Interviewer: The target is (+)-neomenthol dehydrogenase from fabids, possibly just one domain: MHRWGSKETVVVVTGGNRGIGFEICRQLAGHGVTVVLTSRDESVGVESAKVLQEGGLMEVACHQLDILDPSSINQFADWLKENYGGLDILVSF

The starting nanobody, numbered sequentially along its chain, is: DVQLVESGGGLVQPGGSLRLSCAASESISGIPAMAWYRQGPGEQRELVAVIFSSGVASYADSVKGRFTISRDNAKNMVYLLMSNLRPEDTAVYYCNRRRGAPWGQGTQVTVSS

Here is the predicted structure of the unmutated complex.
């Protein structure tokens, strides 16, 4: 079953806490795509995701991710597999 | 996998209230979002409400202002308080995490005179 562009599609956005990344998260979630907003700083990511969630977007989660830190990557990958079964699309800046 | 058991459905008159319960077999505190879905006769399952691990809740337009989702992480419970029920709310209600768990049996809600 093709799942691209639906709420079953999982998109991970690096640097999703600000700028273009944040706007991409907002627009994708607004179309019902499941979005995992990631940021290097956990607290900033949580607050950014809250803004979207409080705005009524039902398809937004967040997690810490530092693409330069193997431990962070491994923890994120485990969390992602457990909660979403993986990802369909990665948007990296 | 977490197993989820729904309960609390029943027959209720229009304007009435029900509280649905969802018991989880293991801790839900680490699950980023828990949700209630419903499926009416001949319809597709639709998302009704979500509660995020942050505590933020969000609702489908059709139920906004009438339904309240909550979670009790200490008891591994998710709730859906339904008020001012209408005949179009008649459905089997399912609890789930957003991804990765098998669907339970659901709990039937019937709103009828």
């Amino acid at each position: 079953m093709h799942r691209w562009g639906s709420k079953e599609t999982v998109v991970v956005v690096t640097g999703g806490n600000r700028g273009i990344g944040f706007e991409i998260c907002r627009q994708l979630a607004g179309h019902g795509v499941t979005v995992v907003l990631t940021s290097r700083d956990e607290s900033v990511g949580v607050e950014s995701a809250k803004v979207l969630q409080e705005g009524g977007l039902m398809e937004v989660a967040c997690h810490q991710l530092d693409i330069l830190d193997p431990s962070s990557i491994n923890q994120f990958a485990d969390w992602l597999k457990e909660n979403y079964g993986g990802l369909d699309i990665l948007v990296s800046f | 996998d977490v197993q989820l058991v729904e309960s609390g459905g029943g027959l209720v008159q229009p304007g009435g209230s029900l509280r649905l319960s969802c018991a989880a077999s293991e801790s839900i505190s680490g699950i980023p979002a828990m949700a209630w879905y419903r499926q009416g006769p001949g319809e597709q399952r639709e998302l009704v409400a979500v509660i995020f691990s942050s505590g933020v809740a969000s609702y489908a337009d059709s139920v906004k202002g009438r339904f309240t989702i909550s979670r009790d992480n200490a008891k591994n419970m998710v709730y859906l308080l339904m008020s001012n029920l209408r005949p179009e709310d008649t459905a089997v209600y399912y609890c789930n995490r957003r991804r990765g768990a098998p669907w339970g049996q659901g709990t039937q809600v019937t709103v009828s005179s």

Designer: All structures and binding effects here are computed predictions, not laboratory measurements.

Interviewer: Tell me whether S58->K, in the binder's CDR2, affects binding.

Designer: It seems to: predicted binding weakens. Serine rests against target G56 and hydrogen-bonds to its backbone. Lysine leaves no reliable model of the complex, perhaps because a long, charged side chain fits poorly against that loop.

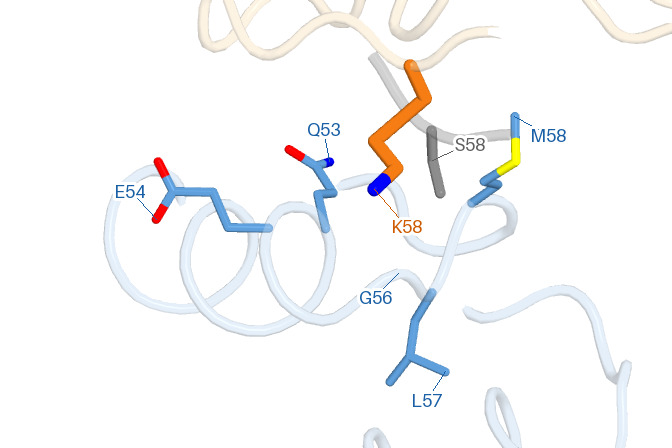
S58->K near target Q53, G56 and M58, with the old side chain gray, the new one orange and target residues blue. Each close-up shows one of several predicted models, with close polar atoms joined by dashes; a bond that most other predictions lack is treated as absent in the text.

Interviewer: Does I31->M/F52->Y/A101->G weaken or strengthen binding?

Designer: It strengthens predicted binding, making this the best design so far. In CDR2, Y52 keeps phenylalanine's packing against target Q53 and M58 and adds hydrogen bonds to the target backbone from L57 to V60. Binder position 31 still only grazes target N83, and 101 makes no lasting contact. Elsewhere, binder R98 gains a salt bridge to target E8, while binder S54 and R99 lose contacts. The new hydroxyl plausibly helps, but the three edits share the credit.

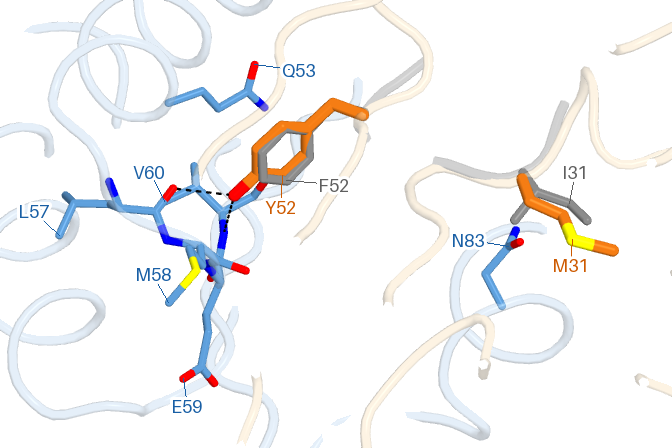
F52->Y and I31->M with target Q53, L57 to V60, and N83.

Interviewer: Does the R97->P candidate outperform the best design so far?

Designer: No, it is predicted to underperform badly. This CDR3 arginine hydrogen-bonds to target N83, and with proline the binder finds no convincing placement. Proline cannot donate that bond and may also distort the loop.

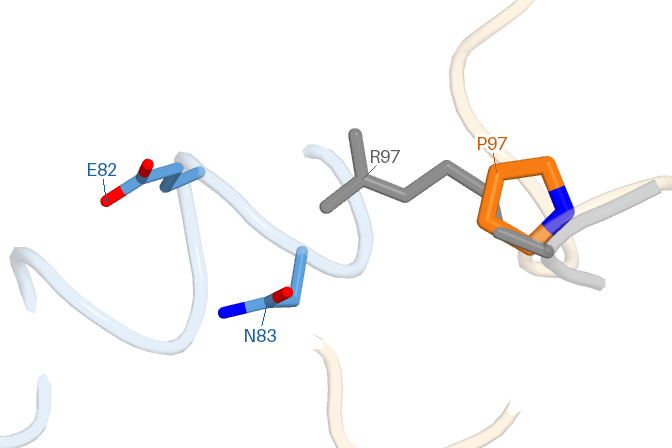
R97->P beside target E82 and N83.

Interviewer: Tell me whether A33->R, in CDR1, affects binding.

Designer: It seems to: modelled binding improves, and the edit is kept. Alanine makes no stable contact, whereas arginine forms a salt bridge with target E59 and a hydrogen bond to the backbone of target M58. Its reach and positive charge apparently outweigh the loss of binder R97's bond to target N83.

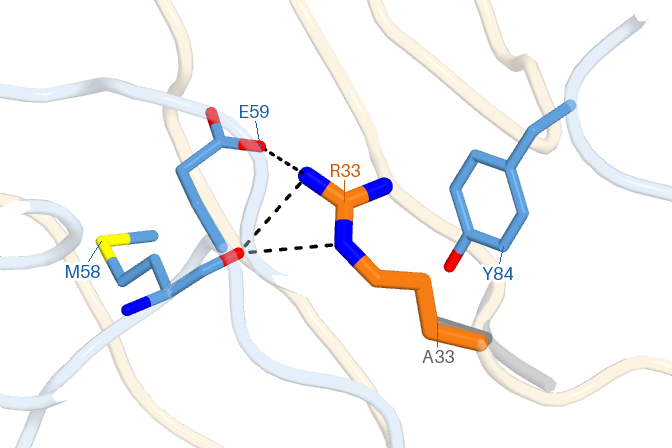
A33->R with target M58, E59 and Y84.

Interviewer: Does Y52->N/S58->M/R98->F weaken or strengthen binding?

Designer: It weakens predicted binding sharply, leaving no trustworthy pose. Beforehand, binder Y52 bonds to the target backbone at L57 to V60, S58 to the backbone of target Q53, and R98 to target E8 and the backbone of Y84. All three side chains change together, so I can't apportion the damage.

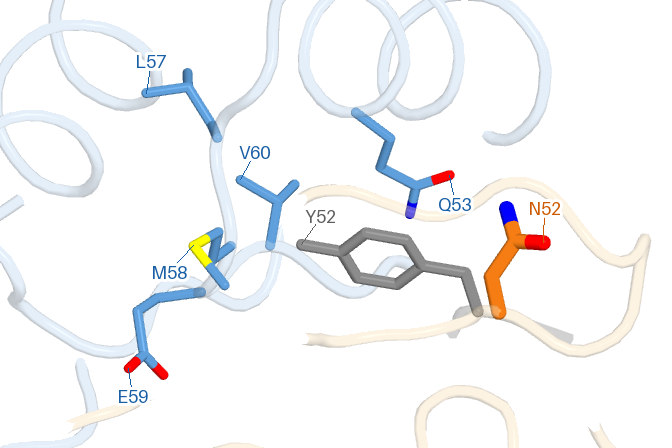
Y52->N laid onto the earlier design's pose, with target Q53 and L57 to V60.

Interviewer: Does R97->E outperform the best design so far?

Designer: No, it falls far behind in the prediction. Here R97 forms a salt bridge with target E82 and bonds to its backbone. Glutamate holds no steady contact, probably because the two acids repel. Binder R99 also loses its salt bridge to target E59.

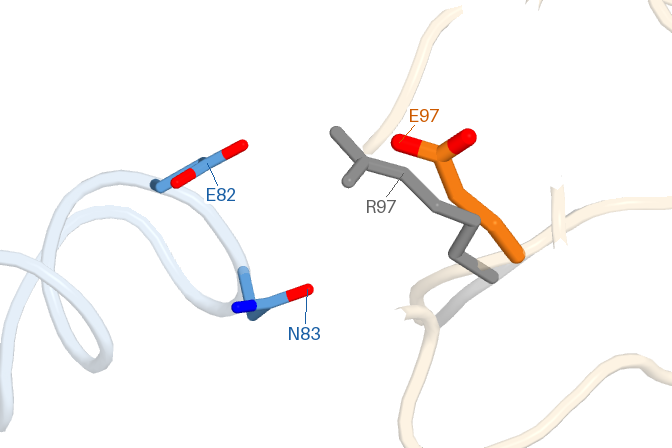
R97->E beside target E82 and N83.

Interviewer: Tell me whether S58->Y/R99->P/G100->R affects binding.

Designer: It seems to: computed binding weakens greatly, and the binder can't be placed with confidence. Before the edits, binder R99 contacts target E8, G32 and E59, and G100's backbone bonds to target E8. Proline and the loss of glycine may reshape CDR3, while tyrosine may crowd target G56, but this candidate can't separate those effects.

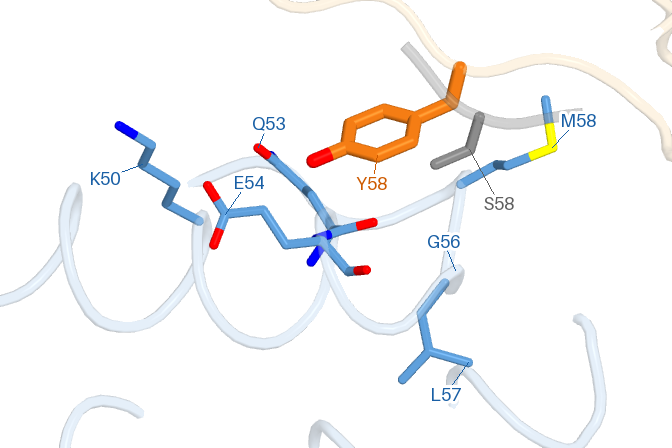
S58->Y near target Q53, G56, L57 and M58.

Interviewer: Does V56->I, in CDR2, weaken or strengthen binding?

Designer: Neither; predicted binding is steady, so valine stays. Both side chains lie against K50, Q53 and E54 on a target helix, and the extra carbon finds no new partner.

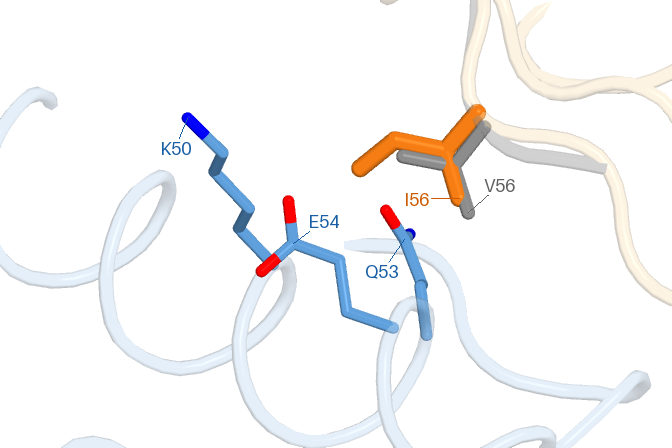
V56->I against target K50, Q53 and E54.

Interviewer: Does R97->I/R99->L/G100->A outperform the best design so far?

Designer: No, it is expected to bind far more weakly. The pose shifts, and binder L99 and A100 touch target Y84 and form backbone bonds with N83. However, the salt bridges from binder 97 to target E82 and from 99 to target E59 vanish, as does binder R33's bond to target M58. The new contacts seem a poor trade.

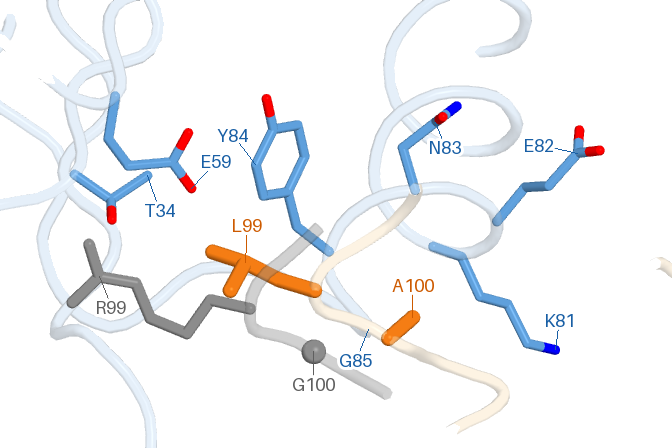
R99->L and G100->A, with the old binder laid onto the new pose, near target T34, E59, N83 and Y84.

Interviewer: Tell me whether P32->L, in CDR1, affects binding.

Designer: It seems to: predicted binding drops steeply. Proline nestles against W79, N83 and Y84 on a target helix, and leucine yields no dependable pose. Leucine is hydrophobic too, so proline's compact shape or rigidity probably matters.

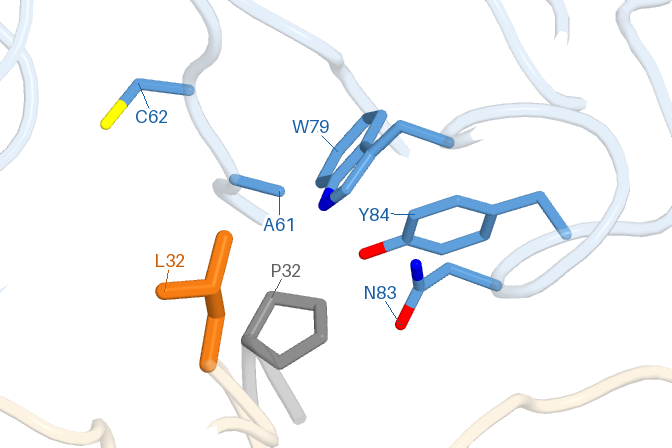
P32->L with target A61, W79, N83 and Y84.

Interviewer: Does V50->Y, in CDR2, weaken or strengthen binding?

Designer: It weakens modelled binding greatly. Valine sits against target M58, as do binder L47 and Y52. Tyrosine gives no credible complex, which suggests there is too little room for another ring around that methionine.

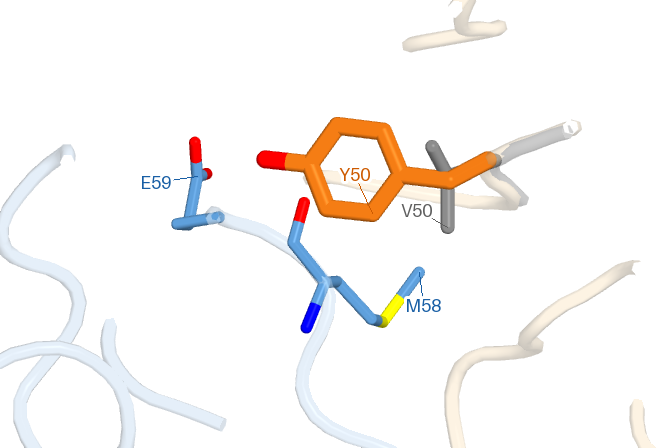
V50->Y laid onto the earlier design's pose, beside target M58 and E59.

Interviewer: Does S58->N outperform the best design so far?

Designer: Yes, it outperforms in the prediction and is carried forward. Like serine, asparagine touches target G56 and bonds to the backbone of Q53, but it also reaches the backbone of target L57. Binder P32 gains packing on target A61, and binder S54 on target K50. A short amide seems to match this loop in a way the longer lysine doesn't.

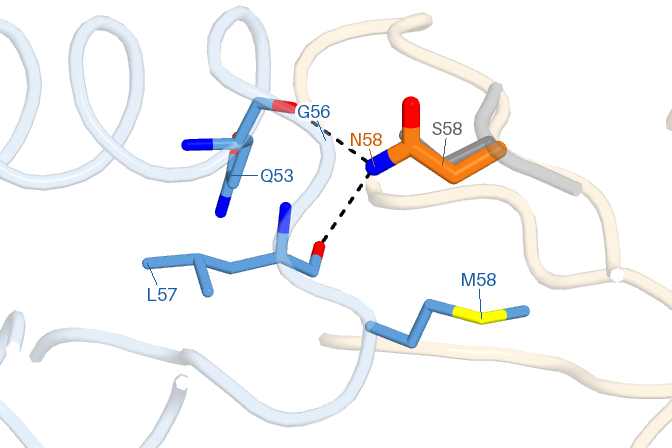
S58->N with target Q53, G56, L57 and M58.

Interviewer: Tell me whether Y52->N alone affects binding.

Designer: It seems to: predicted binding is far weaker, with no settled pose. Asparagine can form hydrogen bonds, but it probably can't reach the target backbone at L57 to V60 or replace the ring's packing on target Q53, M58 and V60.

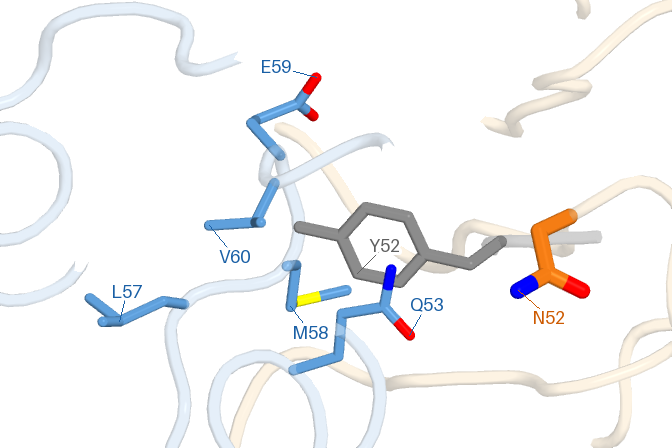
Y52->N with target Q53 and L57 to V60.

Interviewer: Does R98->I, in CDR3, weaken or strengthen binding?

Designer: It weakens computed binding by a wide margin. Isoleucine touches target N83 and Y84 but lacks arginine's hydrogen bond to the Y84 backbone. Binder R33 also loses its bond to target M58, and binder P32 and S54 lose some packing. New contacts from binder R97 and R99 apparently don't compensate.

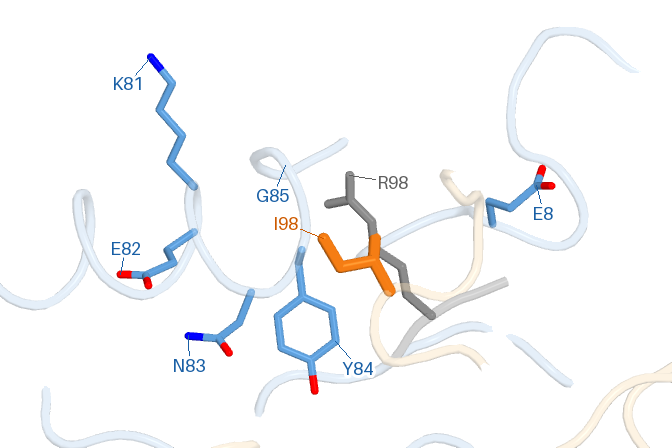
R98->I near target E8, N83 and Y84.

Interviewer: Does P32->T/V56->S/Y59->F outperform the best design so far?

Designer: No, it is predicted to do much worse, and its placement is uncertain. Binder P32 covers target A61, W79, N83 and Y84, binder V56 meets target K50, Q53 and E54, and binder Y59 only brushes target M58. Polar replacements at 32 and 56 may spoil the packing, though this candidate isolates no edit.

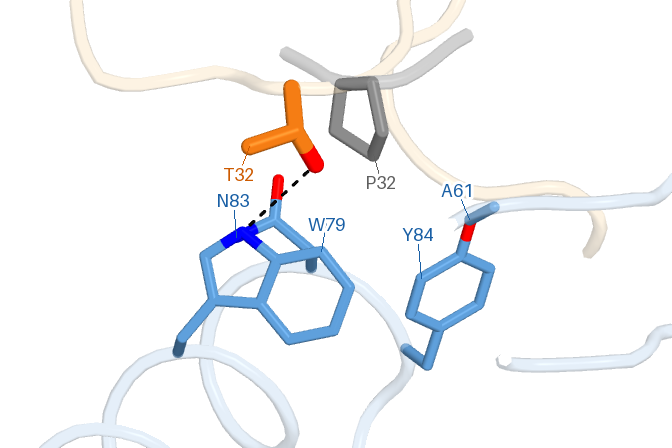
P32->T with target A61, W79, N83 and Y84.

Interviewer: Tell me whether Y59->F alone affects binding.

Designer: It doesn't appear to in the prediction, so tyrosine stays. Either ring at this CDR2 position hardly meets target M58. That points to P32->T, V56->S or both as the previous candidate's problem.

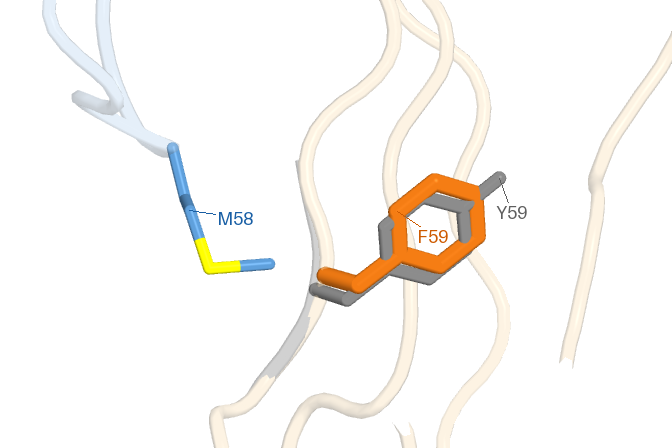
Y59->F beside target M58.

Interviewer: Which design comes out best overall?

Designer: The one carrying I31->M/A33->R/F52->Y/S58->N/A101->G, which has a confidently modelled interface and is predicted to bind far better than the start: DVQLVESGGGLVQPGGSLRLSCAASESISGMPRMAWYRQGPGEQRELVAVIYSSGVANYADSVKGRFTISRDNAKNMVYLLMSNLRPEDTAVYYCNRRRGGPWGQGTQVTVSS

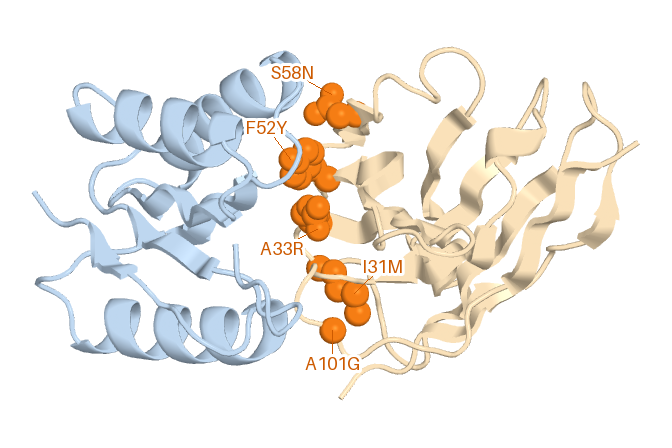
The whole final complex, with the target pale blue, the binder pale orange and side chains that differ from the start as orange spheres.

Interviewer: What does this target want from a binder?

Designer: Along target L57 to V60, the predictions favor side chains that hydrogen-bond to the backbone: tyrosine at binder 52, asparagine at 58, and arginine at 33, which also pairs with target E59. They favor compact, nonpolar packing, with binder V50 against target M58, binder P32 against target W79 and Y84, and valine or isoleucine at binder 56. In CDR3, they favor arginine at 97 for target E82, at 98 for the backbone of target Y84, and possibly at 99, which never changes alone.

They disfavor extra bulk at binder 32 or 50, a short side chain at 52, lysine at 58, proline or an acid at 97, and trading the CDR3 arginines for hydrophobic residues.